Editing a nanobody against a bacterial NIL domain protein

The nanobody covered a mostly helical face of its target, a bacterial NIL domain-containing protein, along with the neighbouring strands. The surface mixed hydrophobic patches with polar and charged side chains.

Target sequence: MAKLRMLITATAEQVKEPFLWRLGKDYNVVVNVKRANFTEDGGYAYVELEGSVEEIQRATAWLQTTGMIIEPEDRSLFPEQKPG

Starting nanobody: QVQLQESGGGLEQPGGSLRLSCATSGVDITKNDMGWYRQAPGKQRELVATFVLRSHALYADFVEGRFTISRDNAKNTVYLQMNGLRPEDTAVYYCHALEINRVLGVMREYWGQGTQVTVSS

Co-folded model of the target and the binder:
Amino acid sequence: MAKLRMLITATAEQVKEPFLWRLGKDYNVVVNVKRANFTEDGGYAYVELEGSVEEIQRATAWLQTTGMIIEPEDRSLFPEQKPG
Amino acid sequence: QVQLQESGGGLEQPGGSLRLSCATSGVDITKNDMGWYRQAPGKQRELVATFVLRSHALYADFVEGRFTISRDNAKNTVYLQMNGLRPEDTAVYYCHALEINRVLGVMREYWGQGTQVTVSS
């Protein structure tokens, strides 16, 4: 089992497709949304896929066909949170 | 038109090393996902290591840090460095290309002919 975190950036047109639902439906992976912000002008989702390496490869290959910008994690995007 | 040609297989002793090469033509290895699979007799083909999202390497659990996927973009060649070989690594190893066309929204898979790796018991 493996985990892969990625940033998915979508245009206004691309956010109309339910790609997060399709990920969970069509591939044997758990999709954990760590952060997301979508508006009518597009947006982003920072997600973690958990599953076999083969299913993660298939899921990311499909994501790359959608035209969205898909980038592997940059750990600095998610600084440690302090209670406050 | 896409051609993948593996080399570097052979017979090794347990604990030995091999470096597999996959010479490519007709595909841009910097823009597509390249990887290695293997198939032992009587078993299904299984993923060993692959780049995803162009450059992020993932490895099957059984690799346990022993193998490293890499590439030389100037030579259009993908490598699998195999260290700490075990008899259970005996298999035909296949280079795999996942060509992604982002404009048309399609993808195609290509496979090499395979190279035999044999690790004596």
């Amino acid at each position: 089992m493996a985990k892969l975190r990625m940033l998915i950036t979508a245009t206004a047109e691309q956010v109309k497709e339910p790609f997060l639902w399709r990920l969970g439906k069509d591939y044997n992976v758990v999709v954990n949304v760590k952060r997301a912000n979508f508006t009518e002008d597009g947006g982003y989702a920072y997600v973690e896929l958990e599953g076999s390496v083969e299913e993660i490869q298939r899921a990311t290959a499909w994501l790359q066909t959608t035209g969205m910008i898909i980038e592997p994690e940059d750990r600095s995007l998610f600084p440690e949170q302090k209670p406050g | 038109q896409v051609q993948l040609q593996e080399s570097g297989g052979g017979l090794e002793q347990p604990g030995g090393s091999l470096r597999l090469s996959c010479a490519t033509s007709g595909v841009d290895i910097t823009k597509n996902d390249m990887g290695w699979y293997r198939q032992a007799p009587g078993k299904q083909r299984e993923l060993v290591a692959t780049f995803v999202l162009r450059s992020h390497a993932l490895y099957a659990d059984f690799v346990e840090g022993r193998f490293t996927i890499s590439r030389d973009n100037a030579k259009n060649t993908v490598y699998l460095q195999m260290n700490g070989l075990r008899p259970e690594d005996t298999a035909v190893y296949y280079c795999h290309a996942l060509e992604i066309n982002r404009v048309l929204g399609v993808m195609r898979e290509y496979w090499g002919q395979g190279t035999q790796v044999t690790v004596s018991s």

All structures and outcomes here came from computer prediction, with nothing measured at the bench. Residues are numbered sequentially along each chain, not by an antibody scheme. Each variant was built on, and compared with, the best design so far, called the template. Edits are always in the binder, and the residues it touches are the target's.

1. H56Y replaced a CDR2 histidine that rested against target Leu4 and Pro72. Computed binding went up, and the variant became the template. Tyr56 kept those partners and reached Arg75 and Phe78, while binder Arg102 settled against target Gln64. The larger ring probably covered this partly hydrophobic patch more fully.

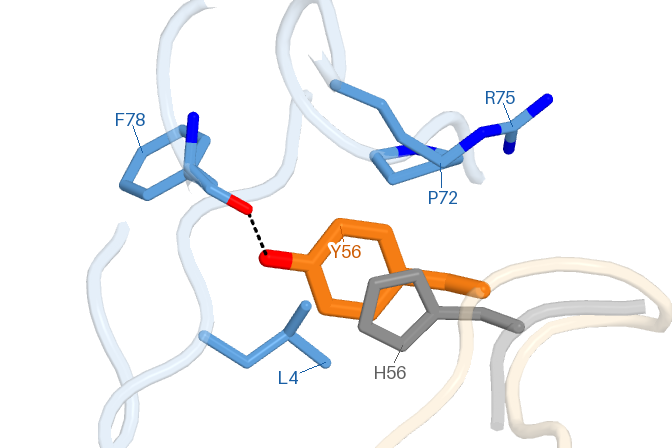
H56Y beside target Leu4, Pro72, Arg75 and Phe78, with the old side chain gray, the new one orange and target residues blue. Here and below, any dashes link polar atoms that lie close in one sampled model; only those that persist from model to model count as bonds in the text.

2. V52H and S55N changed CDR2, where Val52 lay against target Gln57 and Ser55 had no lasting contact. Predicted binding fell steeply, and both edits were dropped. The model could not place the binder with confidence. A polar ring may have fitted poorly in the valine's space, though the two edits were not separated.

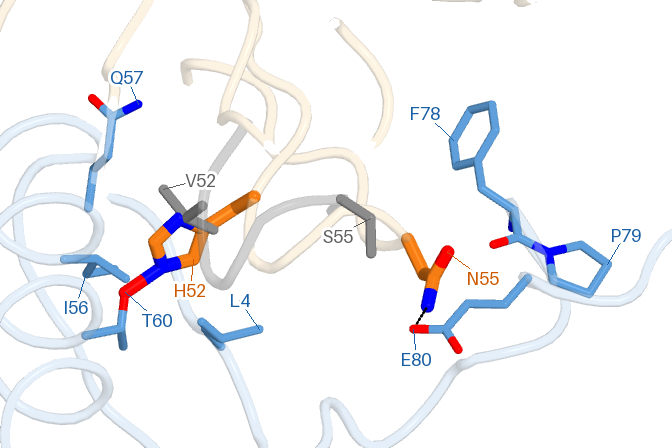
V52H and S55N, with target Leu4, Gln57, Thr60 and Phe78 among the residues drawn.

3. V52I and S55D changed the same valine on target Gln57 and the same unengaged serine. This variant was predicted to bind more tightly and became the template. Ile52 stayed on Gln57, and Asp55 formed a salt bridge with target Arg75, which binder Tyr56 no longer touched. Binder Asp33 lost its hydrogen bond to Gln64 but, like binder Leu98, gained packing on Gln57. Either the charge pair or closer packing could have helped.

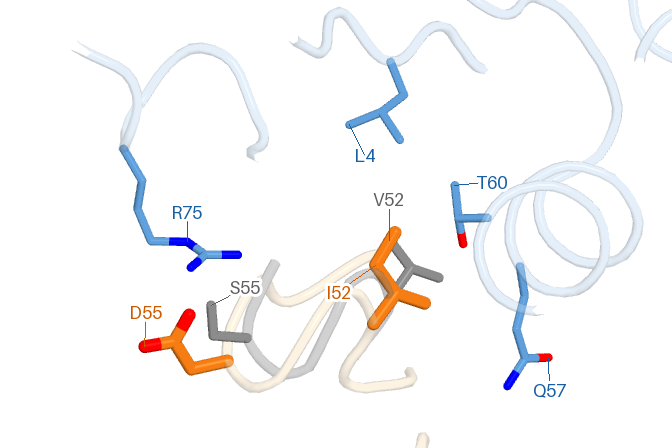
V52I and S55D near target Leu4, Gln57, Thr60 and Arg75.

4. Y56G and L58Y replaced the CDR2 tyrosine on target Leu4 and Pro72 and the leucine on target Val53. Computed binding dropped sharply, so the template stayed. No reliable binding mode emerged. Glycine removed the ring and may have loosened the loop, while tyrosine may have crowded the leucine's site.

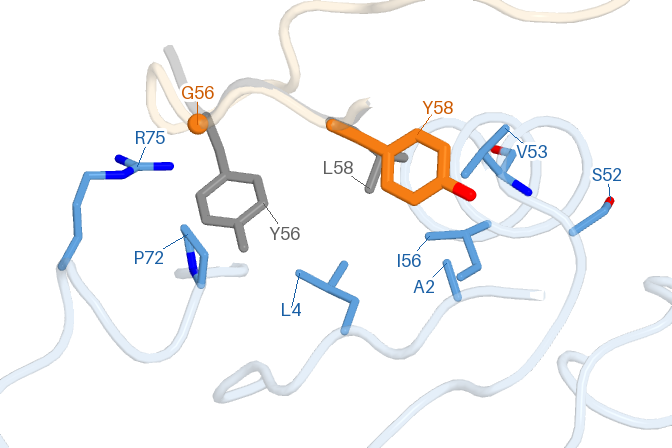
Y56G and L58Y laid onto the template's pose, near target Leu4, Val53, Ile56 and Pro72.

5. H96L, L98Y and I100T altered CDR3. His96 grazed target Gln57 and Arg58, Leu98 sat on Gln57 and Ala61, and Ile100 covered Ala61, Gln64 and Thr65. The variant was predicted to bind far more weakly and was discarded. Its placement was uncertain, but swapping aliphatic side chains for a bulky ring and a small polar group plausibly spoiled the fit around Ala61.

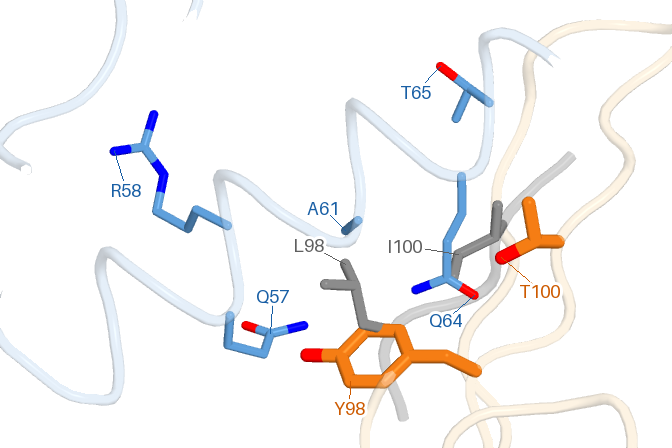
L98Y and I100T by target Gln57, Arg58, Ala61, Gln64 and Thr65.

6. L53V shortened a CDR2 leucine that contacted target Thr60, Gln64, Ile70 and Pro72 and made a backbone hydrogen bond to Arg75. Computed binding went down a long way, and leucine was retained. Binder Val53 reached only Ile70 and Pro72, and binder Thr50 lost its packing on Gln57. Valine was apparently too short to bridge helix and strand.

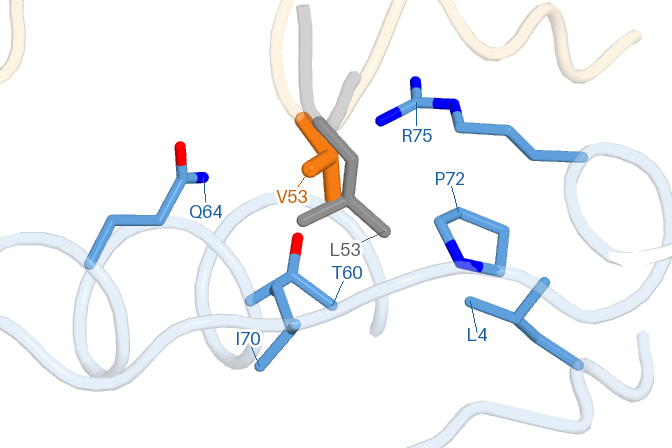
L53V among target Thr60, Gln64, Ile70, Pro72 and Arg75.

7. D55Y and N101Q replaced the CDR2 aspartate paired with target Arg75 and a CDR3 asparagine that brushed Thr65. Predicted binding was much weaker, and neither edit was kept. Neither new residue held a steady contact, and binder Tyr37 came off target Glu54. Losing the salt bridge was a likely cause, although N101Q may have contributed.

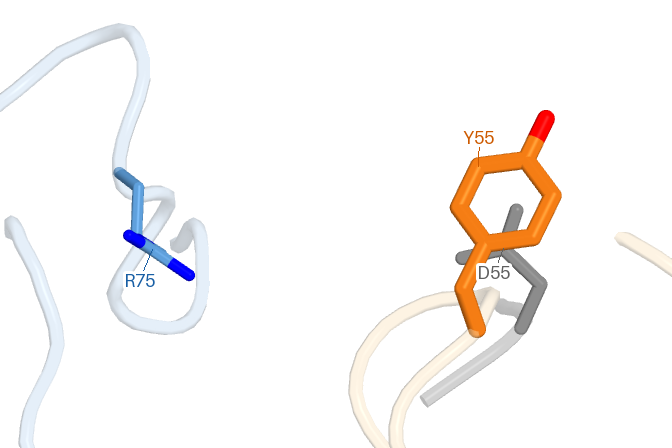
D55Y next to target Arg75.

8. L53R returned to the leucine spanning target Thr60, Gln64, Ile70 and Pro72. Computed binding plunged, leaving the template unchanged. The model found no convincing arrangement for the complex. A long, charged side chain probably suited this largely nonpolar site poorly, especially with target Arg75 nearby.

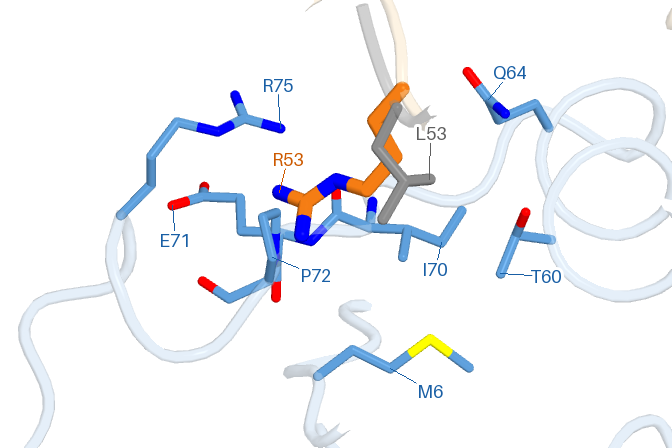
L53R laid onto the template's pose, near target Thr60, Gln64, Ile70, Pro72 and Arg75.

9. K31T, V106T and E109Y came together. Lys31 in CDR1 had no steady partner, while in CDR3 Val106 skimmed target Thr65 and Glu109 formed a salt bridge with Arg58. Computed binding rose, and all three edits were carried forward. The threonines made no new contacts, Tyr109 only grazed Gln57 and Arg58, and binder Leu47 gained packing on Gln57. These contacts did not readily explain the gain, since the salt bridge was gone.

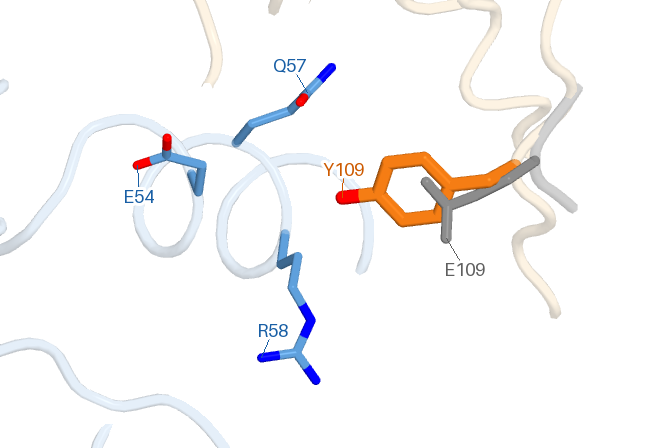
E109Y near target Glu54, Gln57 and Arg58.

10. R54H replaced a CDR2 arginine that lightly touched target Gln64. The variant was predicted to bind more weakly and was set aside. His54 touched Gln64 just as lightly, and binder Leu47 lost its packing on Gln57. Arginine's charge or flexibility may have mattered, but the direct contacts offered little explanation.

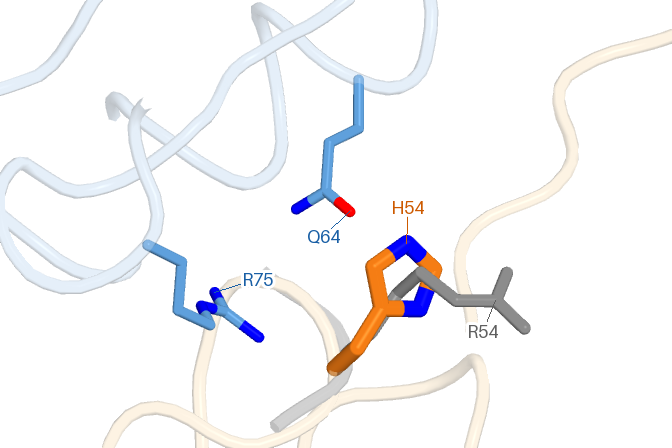
R54H with target Gln64 and Arg75.

11. A57P and R102V changed a CDR2 alanine with no stable target contact and a CDR3 arginine hydrogen-bonded to target Gln64. Computed binding fell heavily, and the template was kept. Pro57 remained unengaged, and Val102 merely brushed Gln64, Thr65 and Gly67. Binder Tyr37, Leu47 and Met107 lost packing on Glu54, Gln57 and Trp62, respectively. The missing hydrogen bond or a strained backbone could have been responsible.

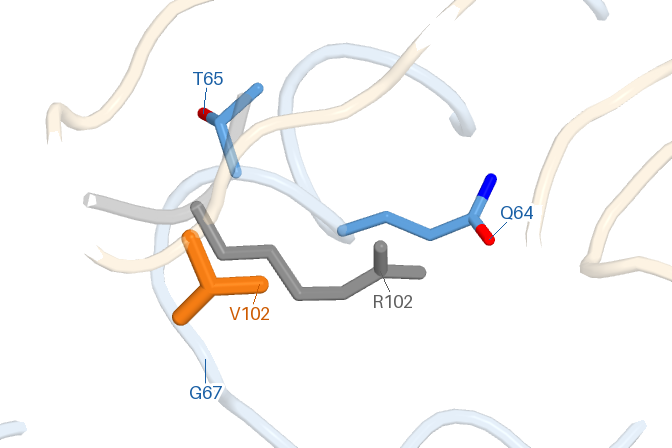
R102V beside target Gln64, Thr65 and Gly67.

12. A57P alone changed that same non-contacting alanine. Predicted binding was again far weaker, and the edit was dropped. Pro57 made no steady contact, yet binder Tyr37 and Leu47 lost the same packing as before. Proline restricts the backbone and lacks an amide hydrogen, so it probably distorted the strand leaving CDR2. It sufficed for a large loss, leaving the effect of R102V unknown.

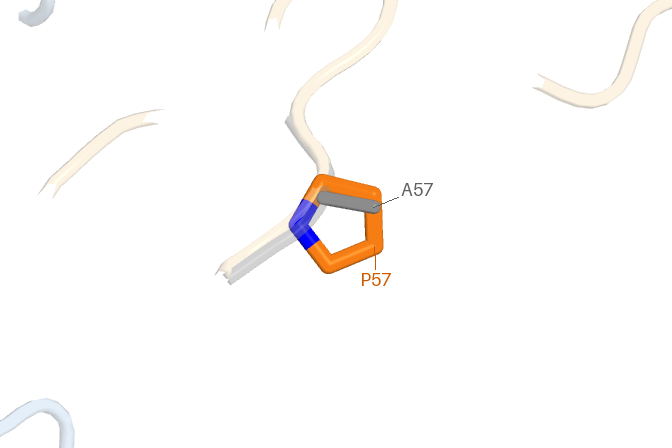
A57P, with no target residue close enough to be drawn.

13. I52Y put an aromatic ring in place of the isoleucine lying on target Gln57. Computed binding went down sharply, so isoleucine stayed. Tyr52 made only glancing contact with Leu4, Gln57, Thr60 and Pro72. In the binder's framework, Tyr37 lost its hydrogen bond to Gln57, and Leu47 lost both its packing there and its backbone hydrogen bond to Glu54. The ring likely wedged the surfaces apart.

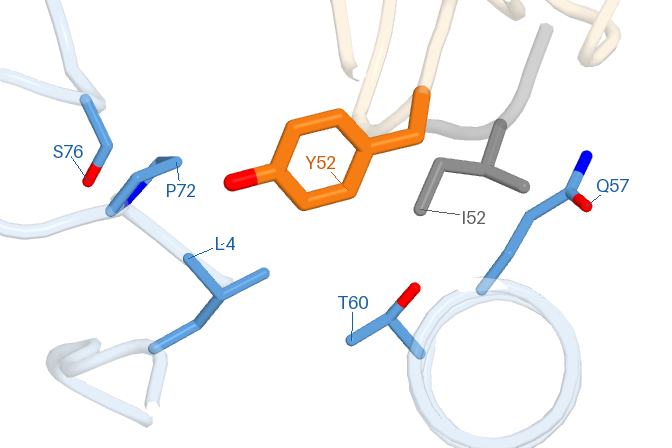
I52Y among target Leu4, Gln57, Thr60, Pro72 and Ser76.

14. M34V and Y109D replaced a CDR1 methionine with no lasting target contact and the CDR3 tyrosine grazing target Gln57 and Arg58. The variant was predicted to bind more tightly and became the template. Asp109 restored a salt bridge to Arg58 and Val34 stayed out of the interface, while binder Thr50 lost a hydrogen bond to Gln57 and binder Leu58 left Ile56. The charge pair may have helped, but so might repacking inside the nanobody.

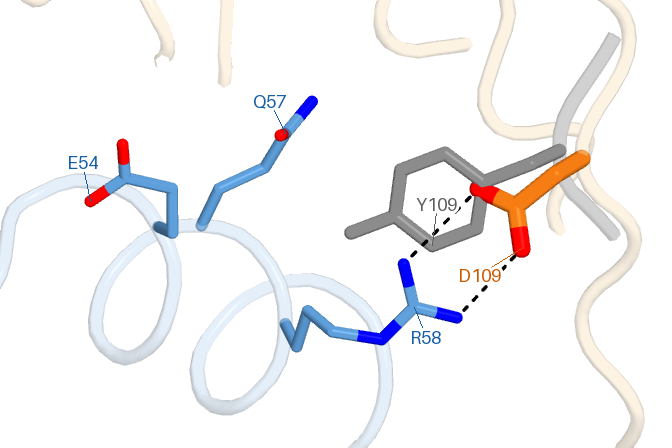
Y109D near target Glu54, Gln57 and Arg58.

15. R54K and N101R changed the CDR2 arginine brushing target Gln64 and the CDR3 asparagine brushing Thr65. Computed binding stayed about level, and the template was retained. Lys54 still grazed Gln64, Arg101 found no steady partner, and binder Arg102 lost its hydrogen bond to Gln64. Taken with R54H, this suggested that position 54 preferred a long, positive side chain, though the two edits could have offset each other.

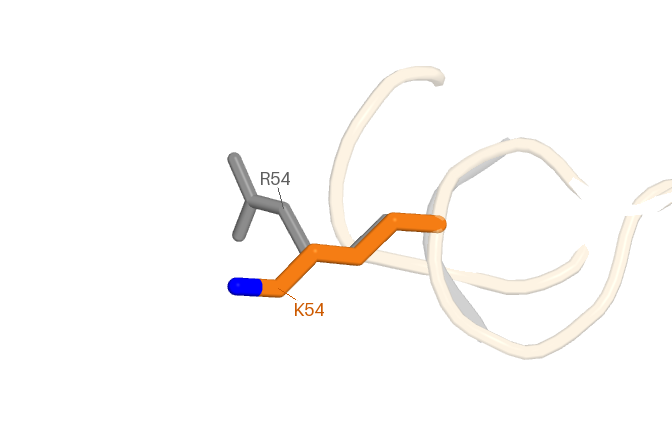
R54K, with no target residue near enough to be drawn.

16. D33Q, L53F and L58Y enlarged three side chains. Asp33 in CDR1 hydrogen-bonded to target Gln57, Leu53 spanned Thr60, Gln64, Ile70 and Pro72, and Leu58 rested on target Val53. Predicted binding dropped greatly, and none was kept. Gln33 added hydrogen bonds to Thr60 and Gln64, Phe53 traded Gln64 for Glu71, and Tyr58 reached Leu4, Ile56 and the Lys3 backbone. However, binder Ile52 left Gln57 and binder Arg102 lost its hydrogen bond to Gln64. The added bulk probably shifted the binder, despite the new contacts.

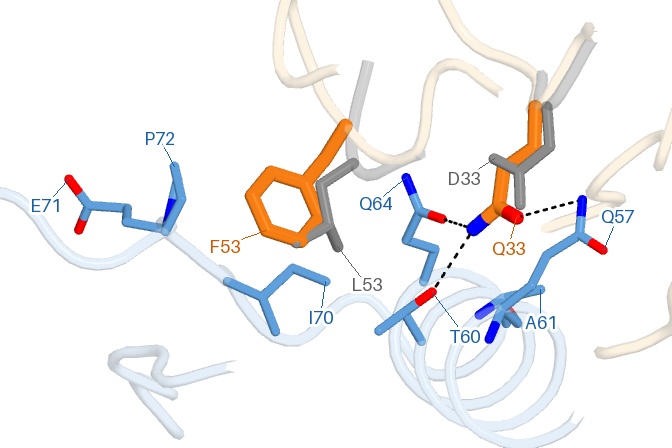
D33Q and L53F near target Gln57, Thr60, Gln64, Ile70, Glu71 and Pro72.

The best design was variant 14, which differed from the start by K31T, M34V, V52I, S55D, H56Y, V106T and E109D. It was predicted to bind far more tightly than the starting nanobody, with a confidently modelled interface.

Final sequence: QVQLQESGGGLEQPGGSLRLSCATSGVDITTNDVGWYRQAPGKQRELVATFILRDYALYADFVEGRFTISRDNAKNTVYLQMNGLRPEDTAVYYCHALEINRVLGTMRDYWGQGTQVTVSS

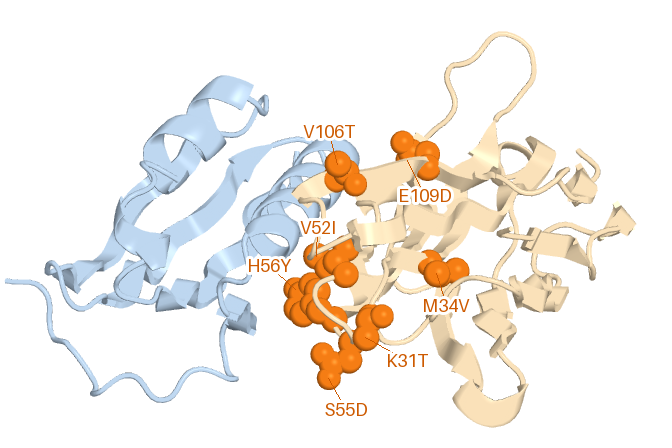
The final complex, with the target pale blue, the binder pale orange and the side chains that differ from the start as orange spheres.

The predictions favored close packing along the target's helix, with Gln57 enclosed by binder Asp33, Tyr37, Leu47, Thr50, Ile52 and Leu98. They favored a compact aliphatic residue at binder position 52, leucine at 53 to reach from the helix to Ile70 and Pro72, and tyrosine at 56 over Leu4 and Pro72. Binder Leu58 covered target Val53, while Leu98, Ile100 and Met107 supplied hydrophobic cover for Ala61, and Arg102 hydrogen-bonded to Gln64.

At the edges, the predictions leaned toward a positive residue at binder position 54 and aspartates at 55 and 109, facing target Arg75 and Arg58. Neither aspartate was tested alone, and only the Arg58 salt bridge appeared among the final design's main contacts. The clearest things to avoid in the binder were tyrosine at 52, valine or arginine at 53, and proline at 57. Tyrosine at 58 was also suspect, though it was only tried alongside other edits.